The target was sporulation protein YabP, from Eubacteriales.

Target sequence: MTDIQGRHNAIMENRSKLMLTGVNDVERFDENAVVLYTQLGELTIKGEKLHISEMSLESGELNIDGEISALIYGQRDAVSKLGFFGKLLR

Starting minibinder sequence: PPPGKLTEEVKRRVMTALFSKNSEVKEEAIELARRLIEANPDDERQVRLLRTAIPVVRRQLARARERAAQ

A model of the two together, with the target as the first chain:
């Protein structure tokens, strides 16, 4: 149970560093927003001076630095733009 | 800024361009990232982020071309 695939964690320090696991894809980002797809659905991070400091999509890890103001999760079963349609086509 | 030197500032700028909304910017950023990786062959820790991002962005461009062709 402690080694569960598909787990997603978001650990934030001082609203200046965000360490994420369970990341499936990075849609896009700029200094004010990072749009991601995680094991638990879409995640939008809002802030200022945002940038990605570490990325390993093989292990699903992503670190974001900057000024973080919001973490916004989308619908749980929408893991990408094609997540819903991907389920229909499998 | 020294030519071929991979700084944190350059890395941040290239990463932002790689994941921009504009496909033309993305394509240019891939080329720049490739050149930076090639110019810094002994700095694996420095170039790992760029090396990891390139295939992700290439897949995004391919999907965008596929959608535009519909």
């Amino acid at each position: 149970m402690t080694d569960i695939q598909g787990r997603h964690n978001a650990i934030m320090e001082n609203r200046s560093k965000l360490m994420l696991t369970g990341v499936n894809d990075v849609e896009r980002f700029d200094e004010n927003a990072v749009v991601l797809y995680t094991q638990l659905g879409e995640l939008t991070i809002k802030g200022e001076k945002l940038h990605i400091s570490e990325m390993s999509l093989e292990s699903g890890e992503l670190n974001i630095d900057g000024e973080i103001s919001a973490l916004i999760y989308g619908q749980r079963d929408a893991v990408s733009k094609l997540g819903f349609f991907g389920k229909l086509l499998r | 800024p020294p030519p071929g030197k991979l700084t944190e500032e350059v890395k941040r700028r290239v990463m932002t361009a790689l994941f921009s909304k504009n496909s033309e910017v993305k394509e240019e950023a891939i080329e720049l990232a490739r050149r930076l990786i090639e110019a810094n062959p002994d700095d694996e820790r420095q170039v790992r982020l760029l090396r990891t991002a390139i295939p992700v962005v290439r897949r995004q461009l391919a999907r965008a071309r596929e959608r535009a062709a519909q």

Every structure and binding outcome here came from prediction, and nothing was measured.

## Mutant 1: K21R

With K21R in the binder, binding was expected to stay about level with the starting design, our first template. This loop lysine lay against target R28, and arginine did the same while bringing its positive charge close to the target's. It found no new partner, and the template kept its lysine.

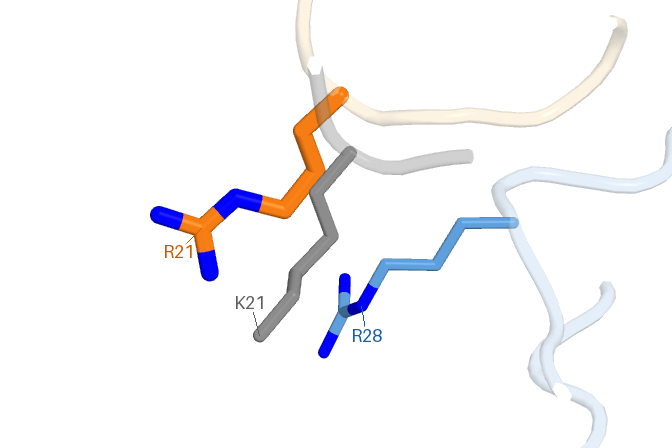
K21R beside target R28, with the old side chain in gray, the new one in orange and the target in blue. In every panel, a dashed line is a polar contact in that particular model; the discussion ignores those that don't recur across predictions.

## Mutant 2: F19R

It seemed that F19R left predicted affinity lower. On binder helix 1, F19 had nestled against target V26, R28, F29 and M55, with a hydrogen bond between its backbone and that of F29. The arginine mutant could not be placed reliably, perhaps because a positive charge suited neither the nonpolar patch nor target R28. Phenylalanine stayed.

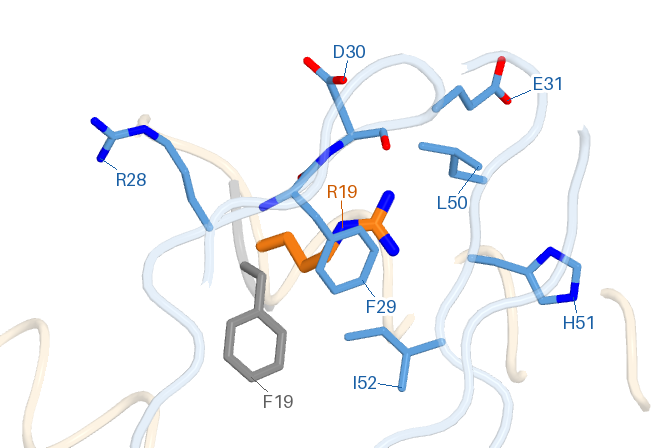
F19R laid onto the template's pose, with target residues including R28, F29, D30 and I52.

## Mutant 3: T16Y/R45H

For T16Y/R45H, the computed call was better binding. On helix 1, threonine had only grazed target F29 and D30, whereas tyrosine rested against F29, D30 and E31 and hydrogen-bonded to the backbone of target L50. Binder position 45, on helix 3, made no lasting contact before or after. The tyrosine's reach was a tempting explanation, but the mutations came together, so neither could take the credit alone. Both entered the template.

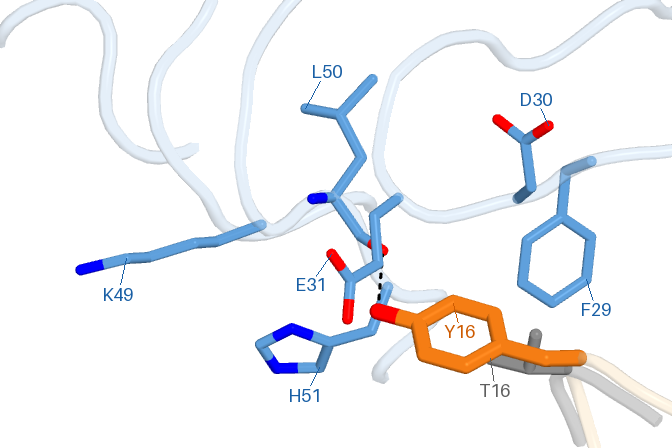
T16Y with target F29, D30, E31, K49, L50 and H51.

## Mutant 4: V56S

The predicted outcome for V56S was a loss of affinity. This helix 3 valine had leaned on target L57. With serine, the binder took a different pose, in which the new residue merely brushed target H51 and I52. The lost nonpolar contact had probably helped position the helix, and valine was retained.

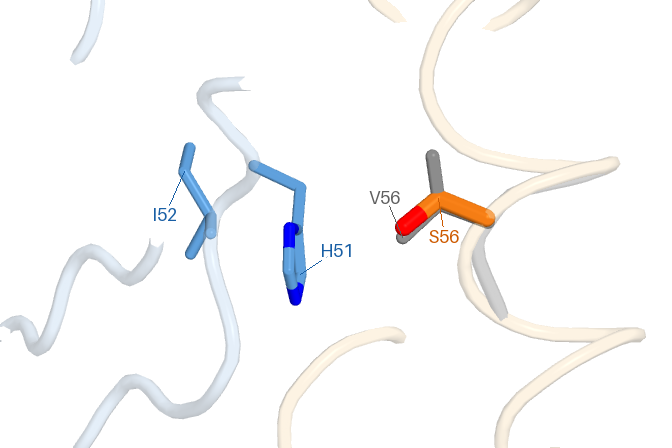
V56S near target H51 and I52, with the old binder laid onto the new pose.

## Mutant 5: F19I

Where F19I was made, modelled affinity fell steeply. No dependable pose emerged, so there were no new contacts to inspect. Isoleucine was still hydrophobic, which suggested that the patch around target V26 and F29 needed the size or flat shape of the ring too. The template was unchanged.

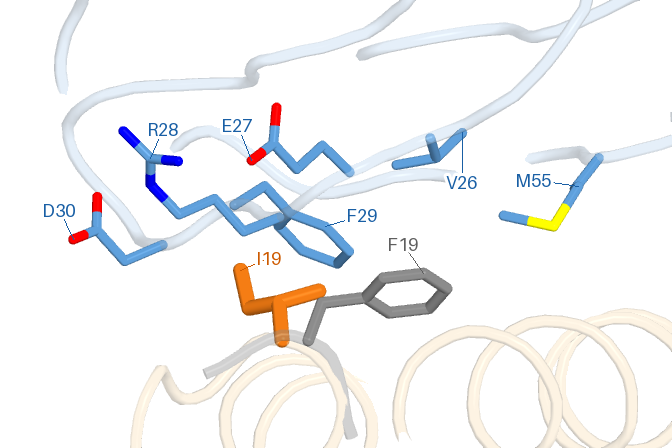
F19I laid onto the template's pose, with target V26 through D30 and M55.

## Mutant 6: F19A/K21D

F19A/K21D was predicted to leave the binder less able to bind YabP. Alanine removed the ring from helix 1, while aspartate put a negative charge in the loop that had faced target R28. That charge might have seemed attractive, but the pose was uncertain and its effect could not be separated from the missing ring. Neither mutation was kept.

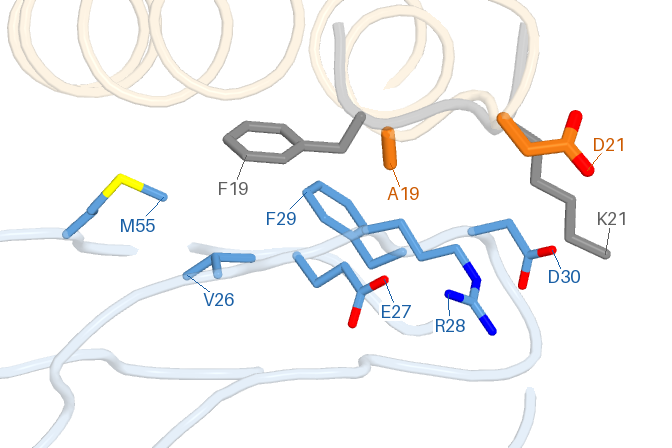
F19A/K21D laid onto the template's pose, with target V26 through D30 and M55.

## Mutant 7: M15Q

Once M15Q was introduced, binding was expected to increase over the template. Methionine on helix 1 had touched target F29 and I52, and glutamine preserved that packing while adding a hydrogen bond to the I52 backbone. Elsewhere, binder R12 now reached target K49, binder F19 met target I52, and binder H45 hydrogen-bonded to the backbone of target S53. A side chain of similar length with a polar tip apparently suited this exposed stretch of strand. This mutant became the template.

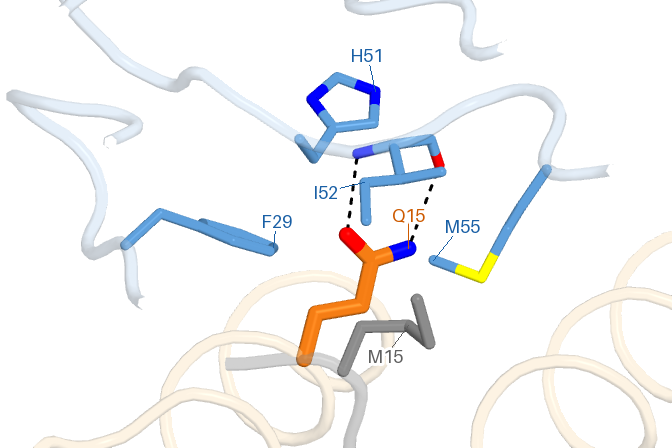
M15Q with target F29, H51, I52 and M55.

## Mutant 8: Q15M/K21N

Q15M/K21N appeared to leave computed affinity lower. Methionine still lay against target F29 and I52, but the backbone hydrogen bond vanished, along with the other contacts that had arrived with glutamine. In the binder's loop, asparagine scarcely reached target R28. Undoing M15Q could have explained the decline by itself, leaving the role of K21N open. Both were discarded.

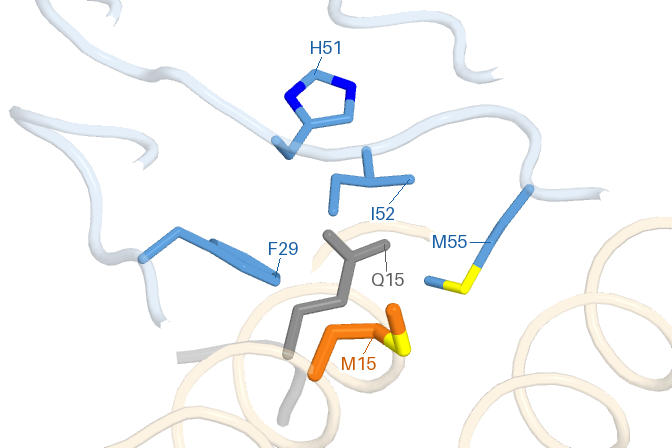
Q15M with target F29, H51, I52 and M55.

## Mutant 9: Y16R

The call on Y16R was much worse predicted binding. Arginine formed a salt bridge with target E31, but gave up the tyrosine's packing and its hydrogen bond to target L50. The backbone bond between binder F19 and target F29 also disappeared. Pairing charges seemed a poor trade for the broad contact of the ring, and tyrosine remained.

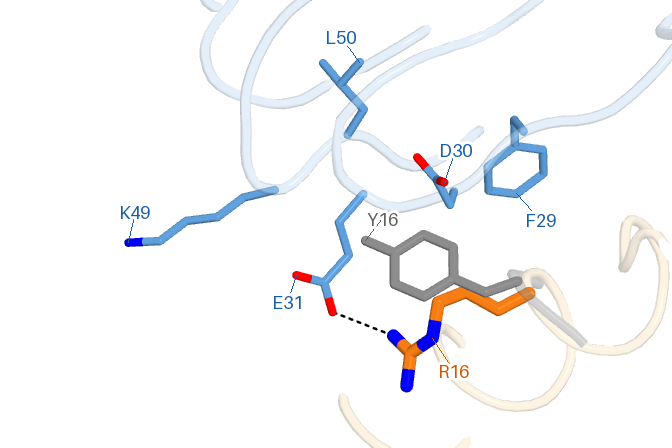
Y16R with target F29, D30, E31, K49 and L50.

## Mutant 10: Q15W/H45Y

For Q15W/H45Y, the prediction was a large loss of affinity. Binder Q15 and H45 had tied helices 1 and 3 to the backbone of target I52 and S53, respectively. With bulkier rings at both positions, no convincing pose was found. Crowding was plausible, though neither mutation could be singled out, and the template stood.

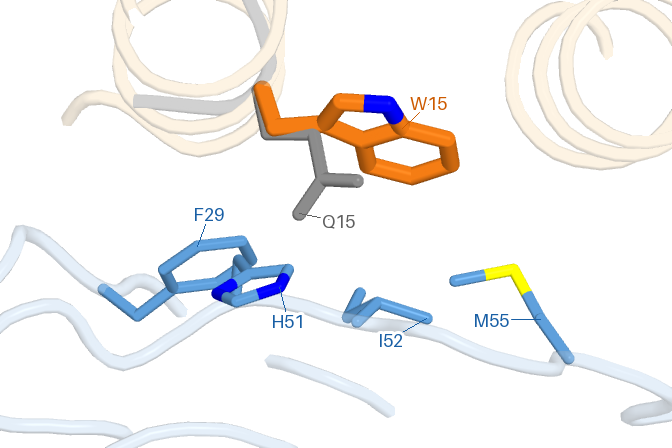
Q15W laid onto the template's pose, with target F29, H51, I52 and M55.

## Mutant 11: F19N

Where F19N was made, predicted affinity dropped sharply. In this template, the phenylalanine touched target V26, R28, F29, I52 and M55, while the mutant had no trustworthy placement. A small polar amide presumably could not cover that largely nonpolar surface, and it was not carried forward.

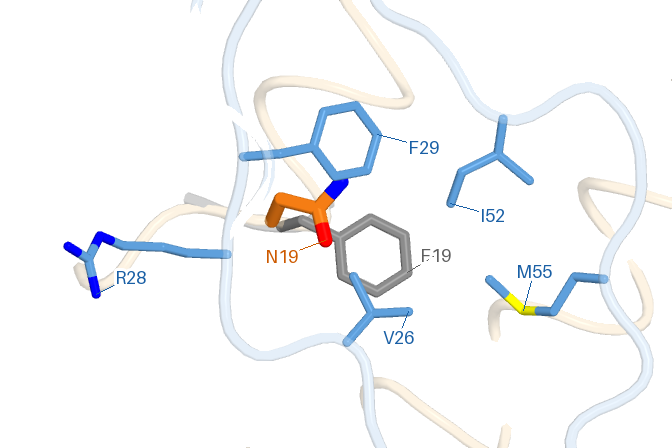
F19N laid onto the template's pose, with target V26, R28, F29, I52 and M55.

## Mutant 12: F19V/L49Y

F19V/L49Y was expected to leave the binder far less able to bind. The pose shifted, taking binder position 19 away from target V26 and M55 and moving its backbone bond from target F29 to E31. On helix 3, leucine had touched target I52 and E54, while tyrosine spread along I52 through M55 and hydrogen-bonded to the I52 backbone. Meanwhile, binder R12 and Q15 lost contacts. The new interactions apparently did not compensate, and the pair was dropped with neither mutation isolated.

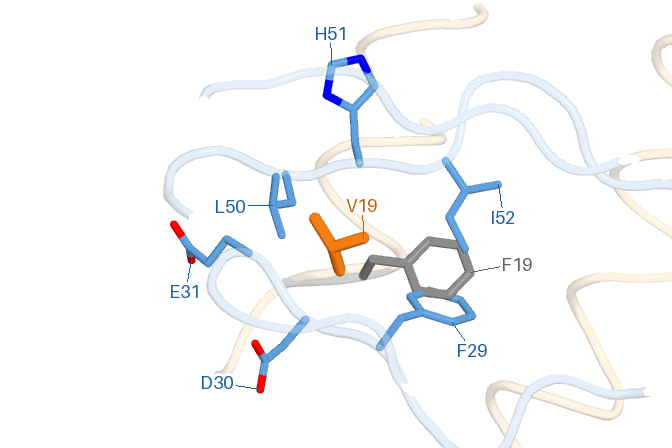
F19V with target F29 through E31 and L50 through I52, the old binder laid onto the new pose.

## Mutant 13: Q15L

Once Q15L was in place, binding was expected to decrease greatly from the template. Leucine only skimmed target F29 and I52, and its side chain could not hydrogen-bond to the strand. The contacts that binder R12, F19 and H45 had gained with glutamine went too. Since methionine had managed to pack here, leucine's shorter, branched shape may have added to the cost. Glutamine stayed.

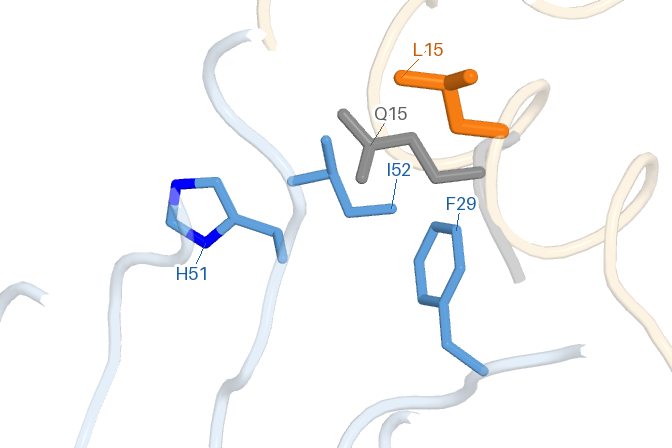
Q15L with target F29, H51 and I52.

## Mutant 14: Y16D

It seemed that Y16D left modelled affinity far lower. Aspartate held no stable contact with the target, the pose moved, and binder R12 and Q15 lost packing. Besides removing the ring, the mutation put a negative charge where tyrosine had faced target D30 and E31, so repulsion may have contributed. The template was kept.

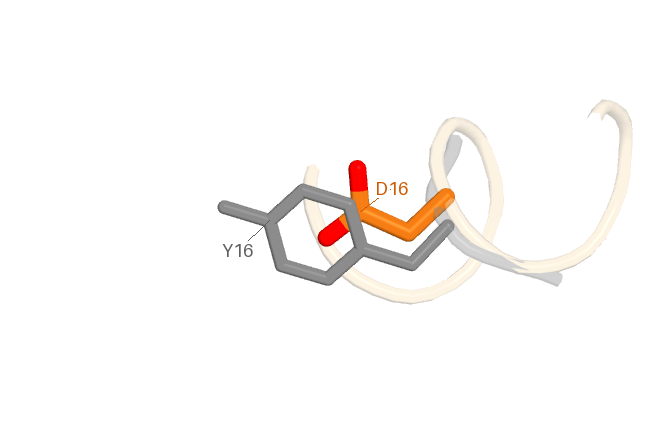
Y16D with the old binder laid onto the new pose, and no target residue near enough to draw.

## Mutant 15: A53L

For A53L, the computed call was better binding. Alanine on helix 3 had hardly reached target M55, and leucine settled against it, plausibly filling a nonpolar gap. Binder L49 also gained contact with target S53, and binder Q60 hydrogen-bonded to the backbone of target E27. In exchange, binder F19 lost its contact with target M55 and its backbone bond to target F29, so that bond was apparently dispensable here. A53L joined the template.

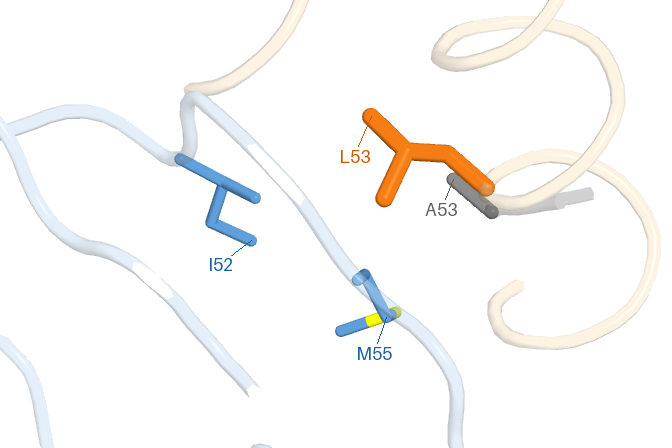
A53L with target I52 and M55.

## Mutant 16: F19Y

The predicted outcome for F19Y was a large loss of affinity. Phenylalanine had sat against target V26, F29 and I52. Tyrosine instead lay along target F29, D30, E31, L50 and H51, with hydrogen bonds to the backbones of E31 and I52. Those contacts did not readily explain the loss, although the hydroxyl may have drawn the ring out of its nonpolar seat. Phenylalanine was retained.

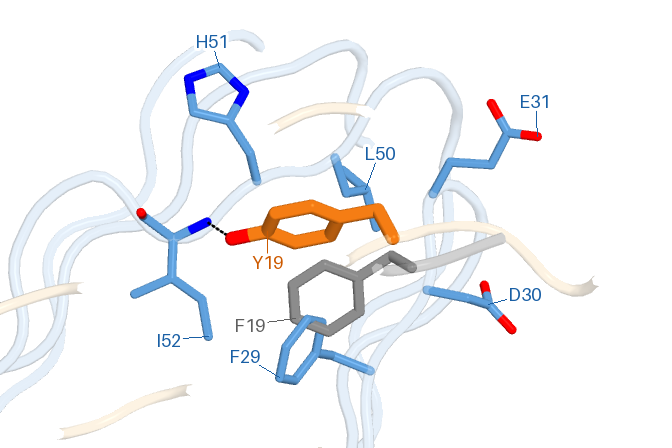
F19Y with target F29 through E31 and L50 through I52, the old binder laid onto the new pose.

## Mutant 17: Y16S/T52S

Where Y16S/T52S was made, computed affinity plunged. Binder S16 only grazed target E31, and binder Q15 lost touch with target F29. On helix 3, binder S52 kept the threonine's contact with target M55 and added a hydrogen bond to its backbone. Losing the tyrosine fitted earlier results, but T52S was never tested alone. Neither went forward.

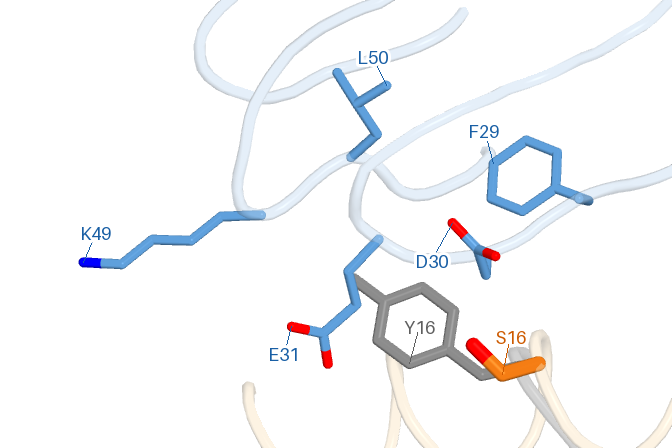
Y16S with target F29, D30, E31, K49 and L50.

## Mutant 18: Y16N

Y16N was predicted to leave the binder much less able to bind. Asparagine touched and hydrogen-bonded to target E31, but lacked the tyrosine's contacts with target F29, D30 and L50. It was probably too short to bridge those two stretches of the target, and the template kept Y16.

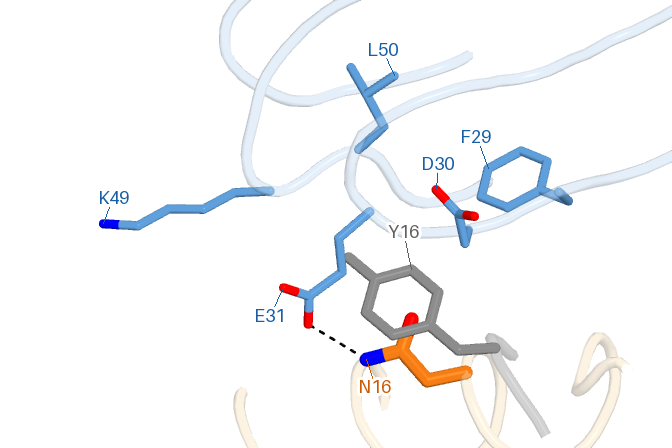
Y16N with target F29, D30, E31, K49 and L50.

## Mutant 19: L49R

With L49R, binding was expected to fall far below the template. Leucine on helix 3 had lain across target I52, S53 and E54. Arginine kept I52 and S53 but lost E54, despite their opposite charges. So modest a change in contacts did not explain the size of the drop, though partly burying a charge beside target I52 may have been costly. Leucine stayed.

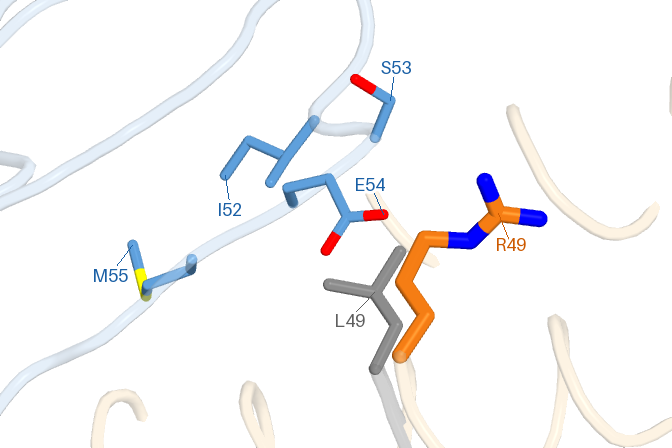
L49R with target I52, S53, E54 and M55.

## The design and its interface

The best design overall was mutant 15, which carried M15Q/T16Y/R45H/A53L and was predicted to bind far better than the start, with a confidently modelled interface.

Final sequence: PPPGKLTEEVKRRVQYALFSKNSEVKEEAIELARRLIEANPDDEHQVRLLRTLIPVVRRQLARARERAAQ

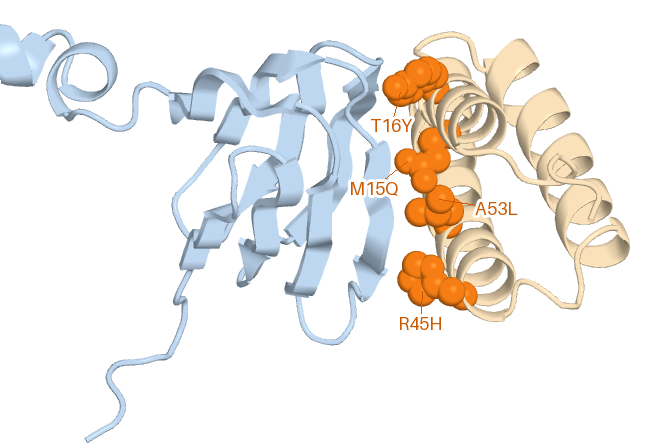
The whole final complex, with the target in pale blue, the binder in pale orange and the side chains changed from the start as orange spheres.

So what did YabP want from a binder? On helix 1, the predictions favored glutamine at 15 and tyrosine at 16, each combining packing with a hydrogen bond to the target backbone, at I52 and L50 respectively. They also favored phenylalanine at 19, against target V26, F29 and I52. At the edges, binder R12 rested on target K49 and H51, and binder position 21 accepted lysine or arginine.

On helix 3, the predictions favored nonpolar side chains: binder L49 along target I52 through E54, binder L53 on target M55, and binder V56 on target L57. Binder T52 added packing and binder H45 and Q60 added hydrogen bonds, though none of these was tested alone.

The changes to avoid, by these predictions, were replacing binder F19, even with tyrosine, putting a small or charged residue at 16, trading the amide at 15 for a nonpolar side chain, and placing arginine at 49 or serine at 56. A new hydrogen bond or salt bridge did not appear to repay the loss of established packing.